The target was a HEPN domain-containing protein from Pseudomonadota: MNVDDLMTKAAQAAESARALLTRGDADGACNRAYYAMFDAARAALRAAGHDVGKTHRGLLNAFNDLLVKDGPMPKETGRLLKHAEAFRYVADYSDNAVDLADARNMVEQAESFVMTVRSILERLAPDSDHAPDMGQR

The starting nanobody, numbered sequentially along its chain, was: DVQLVESGGGLVQAGGSLRLSCAASGFTFSEYDMYWGRQAPGKGREWVSGILKSGITTAYASSVKGRFTISRDNAKNTLYLQMNNLKPEDTALYYCARPSGYTLRGSYWGQGTQVTVSS

Computed backbone of the complex, before any changes:
């Protein structure tokens, strides 16, 4: 799955998360929000020419070490990805239903994460078919 | 034809404010997420802010968070950037962008509007 496919999958997952949140499905919304961020992080690593680890911890470490530290991604994106991993673990372990306020926060964080990653990857692309000559610098 | 036309740039003293506008035409504005970017003299391009097509979720670069506010008016096909407490390092050519759906290719960019902040 190439960078464009991963970003498309991430954006679609974020839209699904918002739709599920709107219907009151807090658990489903969080699930889709988590995978949206995970797929966007995979896209970013692949765009930078890095292998992506099999584990969520491996992915988180690579994203922070290679893309946030001395890299193009804002520190906030690393913190959002870490929060998403931690939140998912607690939700799975506790058996408690995710409340709607937590789900709303996760969806907003996923939307912000995907938007930020997409914007940075687009800026890093060498050319755009429709960009004005000045707009790419 | 997709067109994005920025306006509202100019010369302003540090601490001042400006409001940028981006008039969009040639597409259904309300169906697209929109971004602001900037390019300072001698620097690479920097993403500044983004807003979802719904207007609900926004995002900001850390250098502008708390000072800049992105907004949109889907009825007027216009994207805005309110810039407060401007600093000399905010001096740049500011441009709006429409991403090409979910892909990174084929994005449309405006020609930009110059913002110059004097100390």
């Amino acid at each position: 799955m190439n960078v464009d496919d991963l970003m498309t999958k991430a954006a679609q997952a974020a839209e699904s998360a918002r739709a599920l949140l709107t219907r009151g499905d807090a658990d489903g919304a969080c699930n889709r929000a988590y995978y949206a961020m995970f797929d966007a992080a995979r896209a970013a690593l692949r765009a930078a020419g890095h292998d992506v680890g099999k584990t969520h911890r491996g992915l988180l470490n690579a994203f922070n070490d290679l893309l946030v530290k001395d890299g193009p991604m804002p520190k906030e994106t690393g913190r959002l990805l870490k929060h998403a991993e931690a939140f998912r673990y607690v939700a799975d372990y506790s058996d408690n239903a995710v409340d709607l306020a937590d789900a709303r926060n996760m969806v907003e964080q996923a939307e912000s994460f995907v938007m930020t990653v997409r914007s940075i990857l687009e800026r890093l692309a060498p050319d755009s078919d429709h960009a004005p000559d000045m707009g790419q610098r | 034809d997709v067109q994005l036309v920025e306006s509202g740039g100019g010369l302003v003293q540090a601490g001042g404010s400006l409001r940028l506008s981006c008039a969009a035409s040639g597409f259904t504005f309300s169906e697209y997420d929109m971004y602001w970017g900037r390019q300072a003299p001698g620097k690479g391009r920097e993403w500044v802010s983004g807003i979802l097509k719904s207007g609900i979720t926004t995002a900001y670069a850390s250098s502008v968070k708390g000072r800049f506010t992105i907004s949109r008016d889907n009825a007027k096909n216009t994207l805005y950037l309110q810039m407060n407490n401007l600093k000399p390092e905010d001096t740049a050519l500011y441009y709006c962008a429409r991403p090409s759906g979910y892909t990174l290719r084929g994005s449309y960019w405006g020609q930009g509007t110059q913002v110059t902040v004097s100390s």

All structures and outcomes here were predicted by computation, and none was measured in the laboratory.

Round 1 tried Leu52Thr in CDR2, where the leucine lay against the target's Glu111 and Met115. The predicted outcome, relative to the starting design, was a gain in binding. Threonine kept both contacts, and the binder's Ile56 now met target Arg18, so the smaller side chain may have let the loop settle closer. This variant became the template, the best design so far and the basis for further swaps.

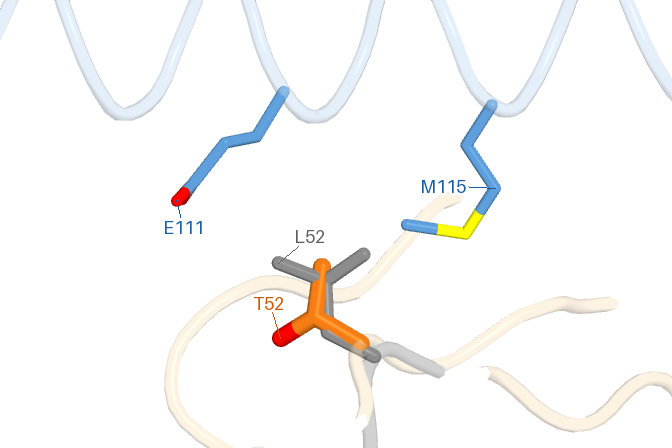
Leu52Thr, with the old side chain in gray, the new one in orange, and target Glu111 and Met115 in blue. Dashes in these pictures mark polar contacts in a single prediction; the discussion ignores those that don't recur across predictions.

Round 2 made Ala59Tyr + Pro99Lys. The CDR2 alanine had grazed target Ser112, Met115 and Thr116, and the CDR3 proline had just reached target Arg118. The modelled interaction suffered badly. No reliable complex emerged, and the template stood. Tyrosine may have crowded the helix, or lysine may have been repelled by the arginine.

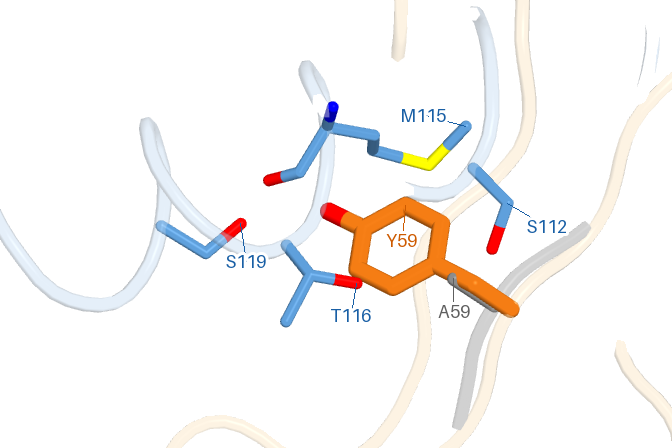
Ala59Tyr, superimposed on the earlier pose, beside target Ser112, Met115, Thr116 and Ser119.

Round 3, Pro99Thr + Ser107Asp, changed the same proline and a CDR3 serine that hydrogen-bonded to target Glu122. Carrying both, the binder was predicted to bind far worse than the template. It could not be placed with confidence, though an aspartate facing a glutamate was a plausible liability.

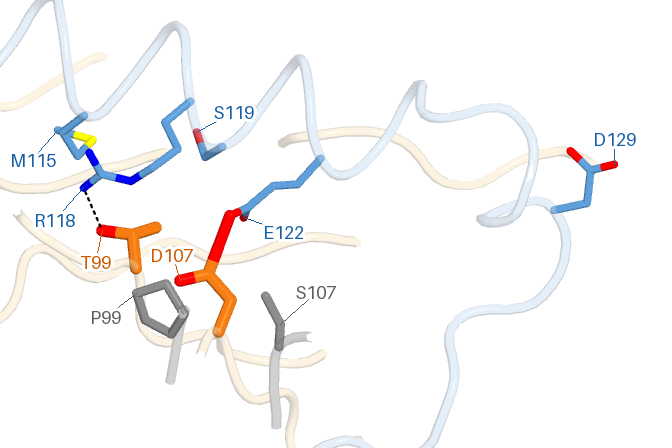
Pro99Thr + Ser107Asp near target Arg118, Ser119 and Glu122.

Round 4 tested Ile51Pro + Ile56Val in CDR2, where Ile51 brushed target Met115 and Ile56 rested against target Arg18. The prediction was a large loss of affinity. There was no dependable structure to inspect, but proline could have distorted the strand leading into the loop, and valine offered less reach.

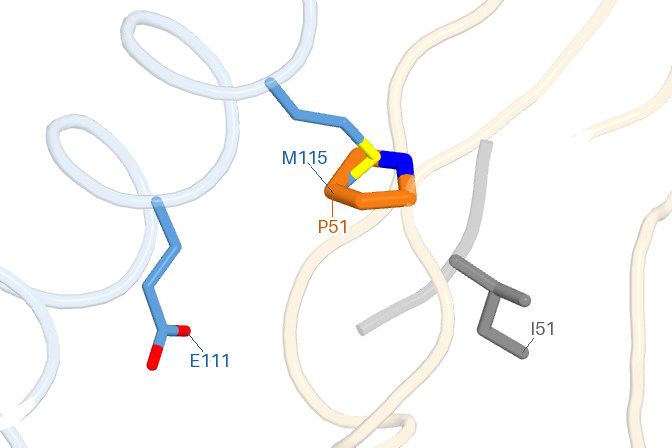
Ile51Pro, overlaid on the earlier pose, with target Glu111 and Met115.

Round 5 brought Thr57Asn + Ser107His. Thr57, in CDR2, hydrogen-bonded to target Arg18 and Glu111 and sat against target Ser112, while Ser107 held target Glu122. Judged against the template, the pair greatly diminished predicted binding. The pose was uncertain, and either swap might have disrupted a closely fitted hydrogen bond.

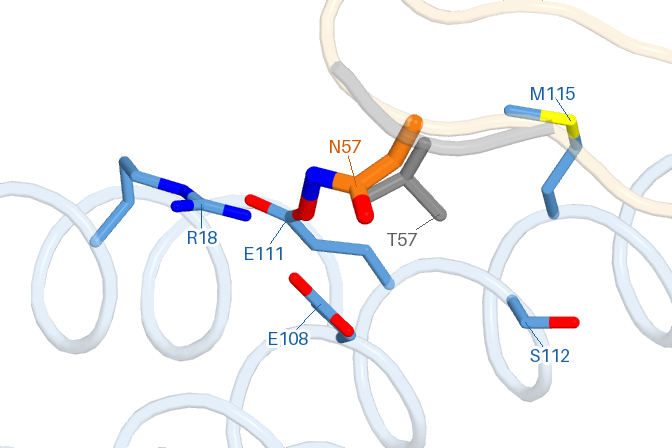
Thr57Asn among target Arg18, Glu111 and Ser112.

Round 6 made Thr57Val alone, at the threonine bonded to target Arg18 and Glu111. The computed outcome was a heavy loss relative to the template. No trustworthy pose was found. Valine has nearly the same shape with a methyl in place of the hydroxyl, which suggested that those hydrogen bonds mattered.

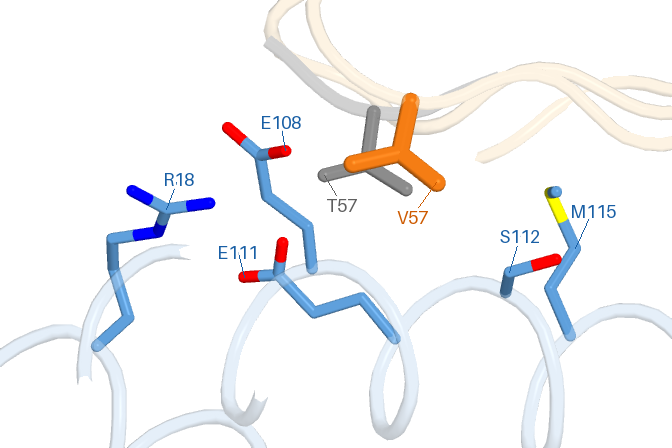
Thr57Val with target Arg18, Glu111 and Ser112.

Round 7 combined Lys53Tyr + Leu104Ile. The CDR2 lysine formed a salt bridge with target Glu15. The CDR3 leucine nestled against target Met7, Arg118 and Leu121, its backbone bonded to target Asp4. The predicted interaction suffered severely, leaving no convincing binding mode. Tyrosine could not have kept the salt bridge, but the isoleucine's share remained unknown.

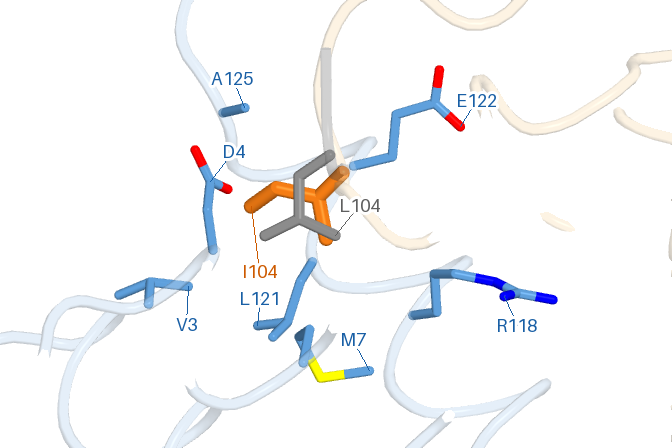
Leu104Ile beside target Asp4, Met7, Arg118 and Leu121.

Round 8, Gly50Leu + Thr57Ser, altered a CDR2 glycine that skimmed target Met115 and the threonine bridging target Arg18 and Glu111. With these swaps, the binder was expected to bind far worse than the template. Its placement was unresolved. Since serine retained a hydroxyl, the trouble may have been leucine's bulk or the missing threonine methyl.

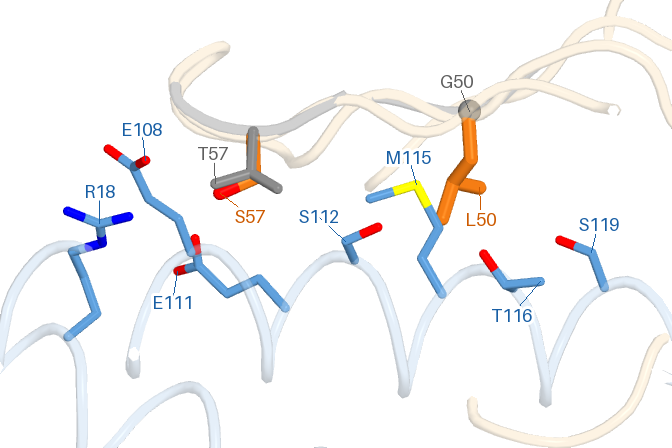
Gly50Leu + Thr57Ser, laid over the earlier pose, with target Arg18, Glu111, Ser112 and Met115.

Round 9 introduced Thr103Asp + Leu104Arg in CDR3. The threonine touched target Asp4 and made a backbone hydrogen bond to target Arg118, while the leucine lay by target Met7 and Leu121. Predicted affinity fell sharply, and the template again stood. No pose was credible, but an acid beside an aspartate and a charge in a largely hydrophobic patch both looked unfavorable.

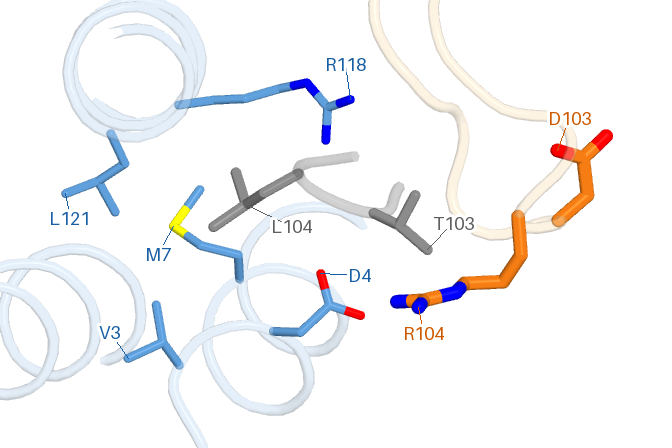
Thr103Asp + Leu104Arg, superimposed on the earlier pose, near target Asp4, Met7, Arg118 and Leu121.

Round 10 made Tyr35His + Pro99Gln. The CDR1 tyrosine leaned on target Met115, and the proline had only glancing contact with target Arg118. Against the template, the pair improved predicted binding, and both swaps were carried forward. Histidine kept the methionine contact, and glutamine hydrogen-bonded to the arginine. Binder Asp33 and Ala59 also closed onto Met115, although binder Thr52 left target Glu111 and binder Gly101 lost its backbone bond to Arg118. The smaller ring may have allowed a closer fit while glutamine supplied a polar partner, but their contributions could not be separated.

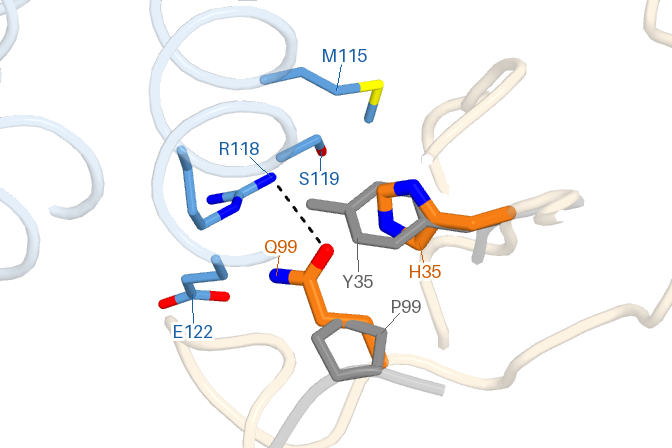
Tyr35His + Pro99Gln facing target Met115, Arg118, Ser119 and Glu122.

Round 11 tried His35Leu + Ile51Leu, at residues touching target Met115 firmly and faintly, respectively. The modelled outcome was a loss compared with the template. Leu35 merely grazed target Ser119, and Leu51 stayed marginal. Binder Thr52 reached Met115, but binder Asp33 and Ala59 came away from it, and framework Trp47 lost a hydrogen bond to Ser119. A flat ring at position 35 may have organized this patch better, though neither swap was tested alone.

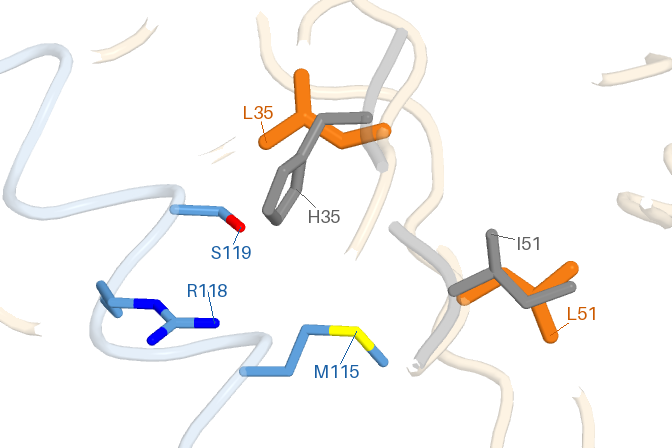
His35Leu + Ile51Leu with target Met115, Arg118 and Ser119.

Round 12 tested Leu104Val + Tyr108Asn in CDR3. In this template, the leucine lay against target Ser119 with its backbone bonded to target Glu122, and the tyrosine rested on target His130. The predicted interaction benefited, and the variant became the template. Val104 tucked against target Met7 and Leu121 and made a backbone bond to target Asp4, much as leucine once had. Asn108 had no lasting contact. Binder Thr52 regained target Glu111, binder Thr103 met Asp4, and binder Arg105 bonded to the backbone of target Pro126. The compact valine, the release of the tyrosine, or both may have let the loop reseat.

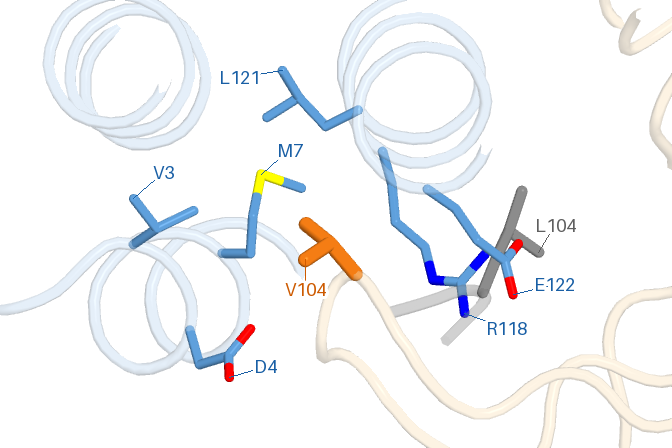
Leu104Val, with the old binder laid onto the new pose, beside target Asp4, Met7 and Leu121.

Round 13 made Arg98His + Gly106Asp in CDR3. The arginine had no persistent target contact, and the glycine only brushed target Glu122 and Ser128. Carrying this pair, the binder was predicted to bind far worse than the template. Neither new residue engaged the target steadily. Binder Thr103 lost target Asp4 and Arg118, and binder Thr52 lost target Glu111, despite gains that included a salt bridge from binder Asp33 to Arg118. The cause was probably indirect, perhaps a changed loop shape or a more negative loop near an acidic surface.

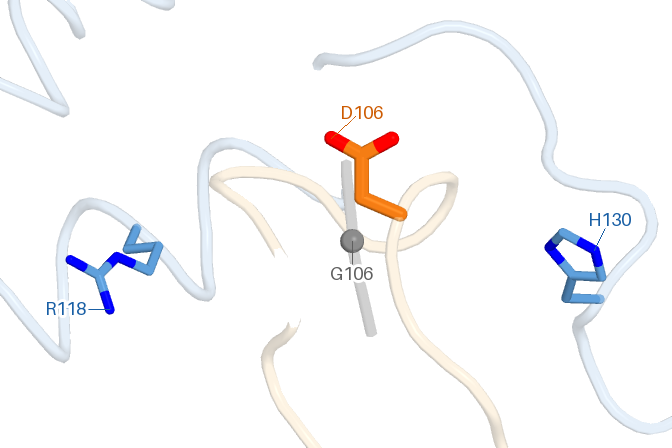
Gly106Asp with target Arg118 and His130.

Round 14 brought Gly101Lys + Ser107Arg, also in CDR3. The glycine skimmed target Arg118, and the serine hydrogen-bonded to that arginine and to target Glu122. The prediction was a loss of affinity, so the template was kept. Arg107 made a salt bridge with Glu122 and a hydrogen bond to target Ser119, while Lys101 found no stable partner. Other loop contacts appeared, but binder Tyr102 lost its packing against target Thr8, Ala11 and Gln12, which may have outweighed them.

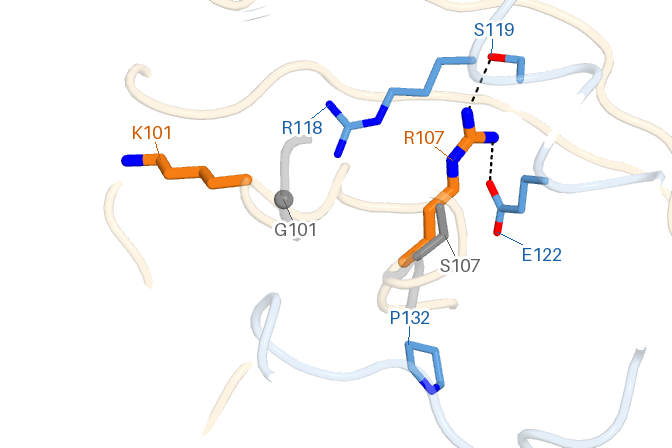
Gly101Lys + Ser107Arg near target Arg118, Ser119 and Glu122.

Round 15 tried Gln99Ser + Thr103Lys. The glutamine lay along target Arg118, and the threonine bonded to that arginine through its backbone while touching target Asp4. Judged against the template, predicted binding was greatly diminished. No reliable structure was available to explain it. Serine may have been too short, and lysine may have clashed with the arginine despite the nearby aspartate.

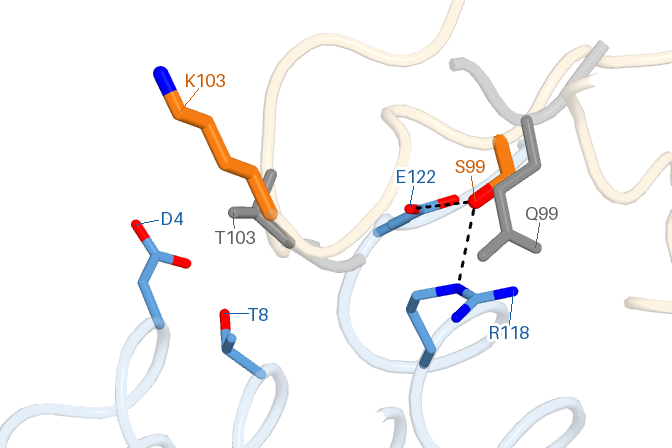
Gln99Ser + Thr103Lys among target Asp4, Thr8, Arg118 and Glu122.

The best design came from round 12 and carried Tyr35His + Leu52Thr + Pro99Gln + Leu104Val + Tyr108Asn. It was predicted to bind far better than the starting nanobody, with a confidently modelled interface.

Its sequence was: DVQLVESGGGLVQAGGSLRLSCAASGFTFSEYDMHWGRQAPGKGREWVSGITKSGITTAYASSVKGRFTISRDNAKNTLYLQMNNLKPEDTALYYCARQSGYTVRGSNWGQGTQVTVSS

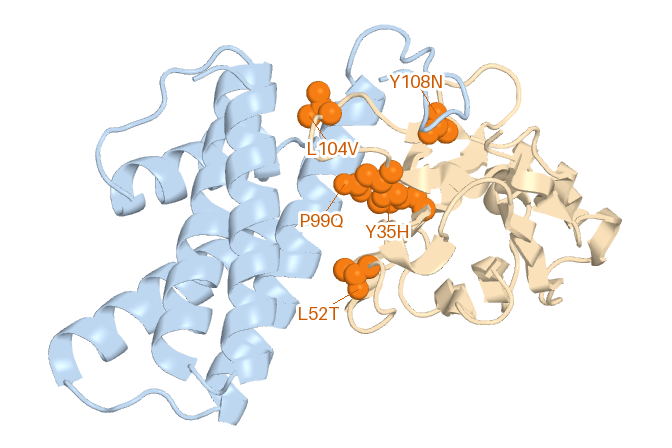
The whole final complex, with the target in pale blue, the binder in pale orange, and side chains that differ from the start as orange spheres.

The predictions favored a binder that fitted closely against the target's helices. Target Met115 was surrounded by binder Asp33, His35 and Ala59, with framework Trp47 covering target Thr116 and Ser119. In CDR2, the preferred set was a compact Thr52, a positive Lys53 opposite target Glu15, Ile56 against target Arg18, and the hydroxyl of Thr57 at target Glu111. In CDR3, it was an aromatic Tyr102 along the target helix from Thr8 to Glu15 and a small hydrophobic Val104 against target Met7 and Leu121. Neutral, polar Gln99, Thr103 and Ser107 gathered around target Arg118, with Ser107 also holding target Glu122.

The predictions disfavored removing the hydroxyl at binder position 57. They also went against bulk at 50 or 59, proline at 51, and new charges in CDR3, even when a salt bridge resulted, although these lessons rested on paired swaps and were less certain.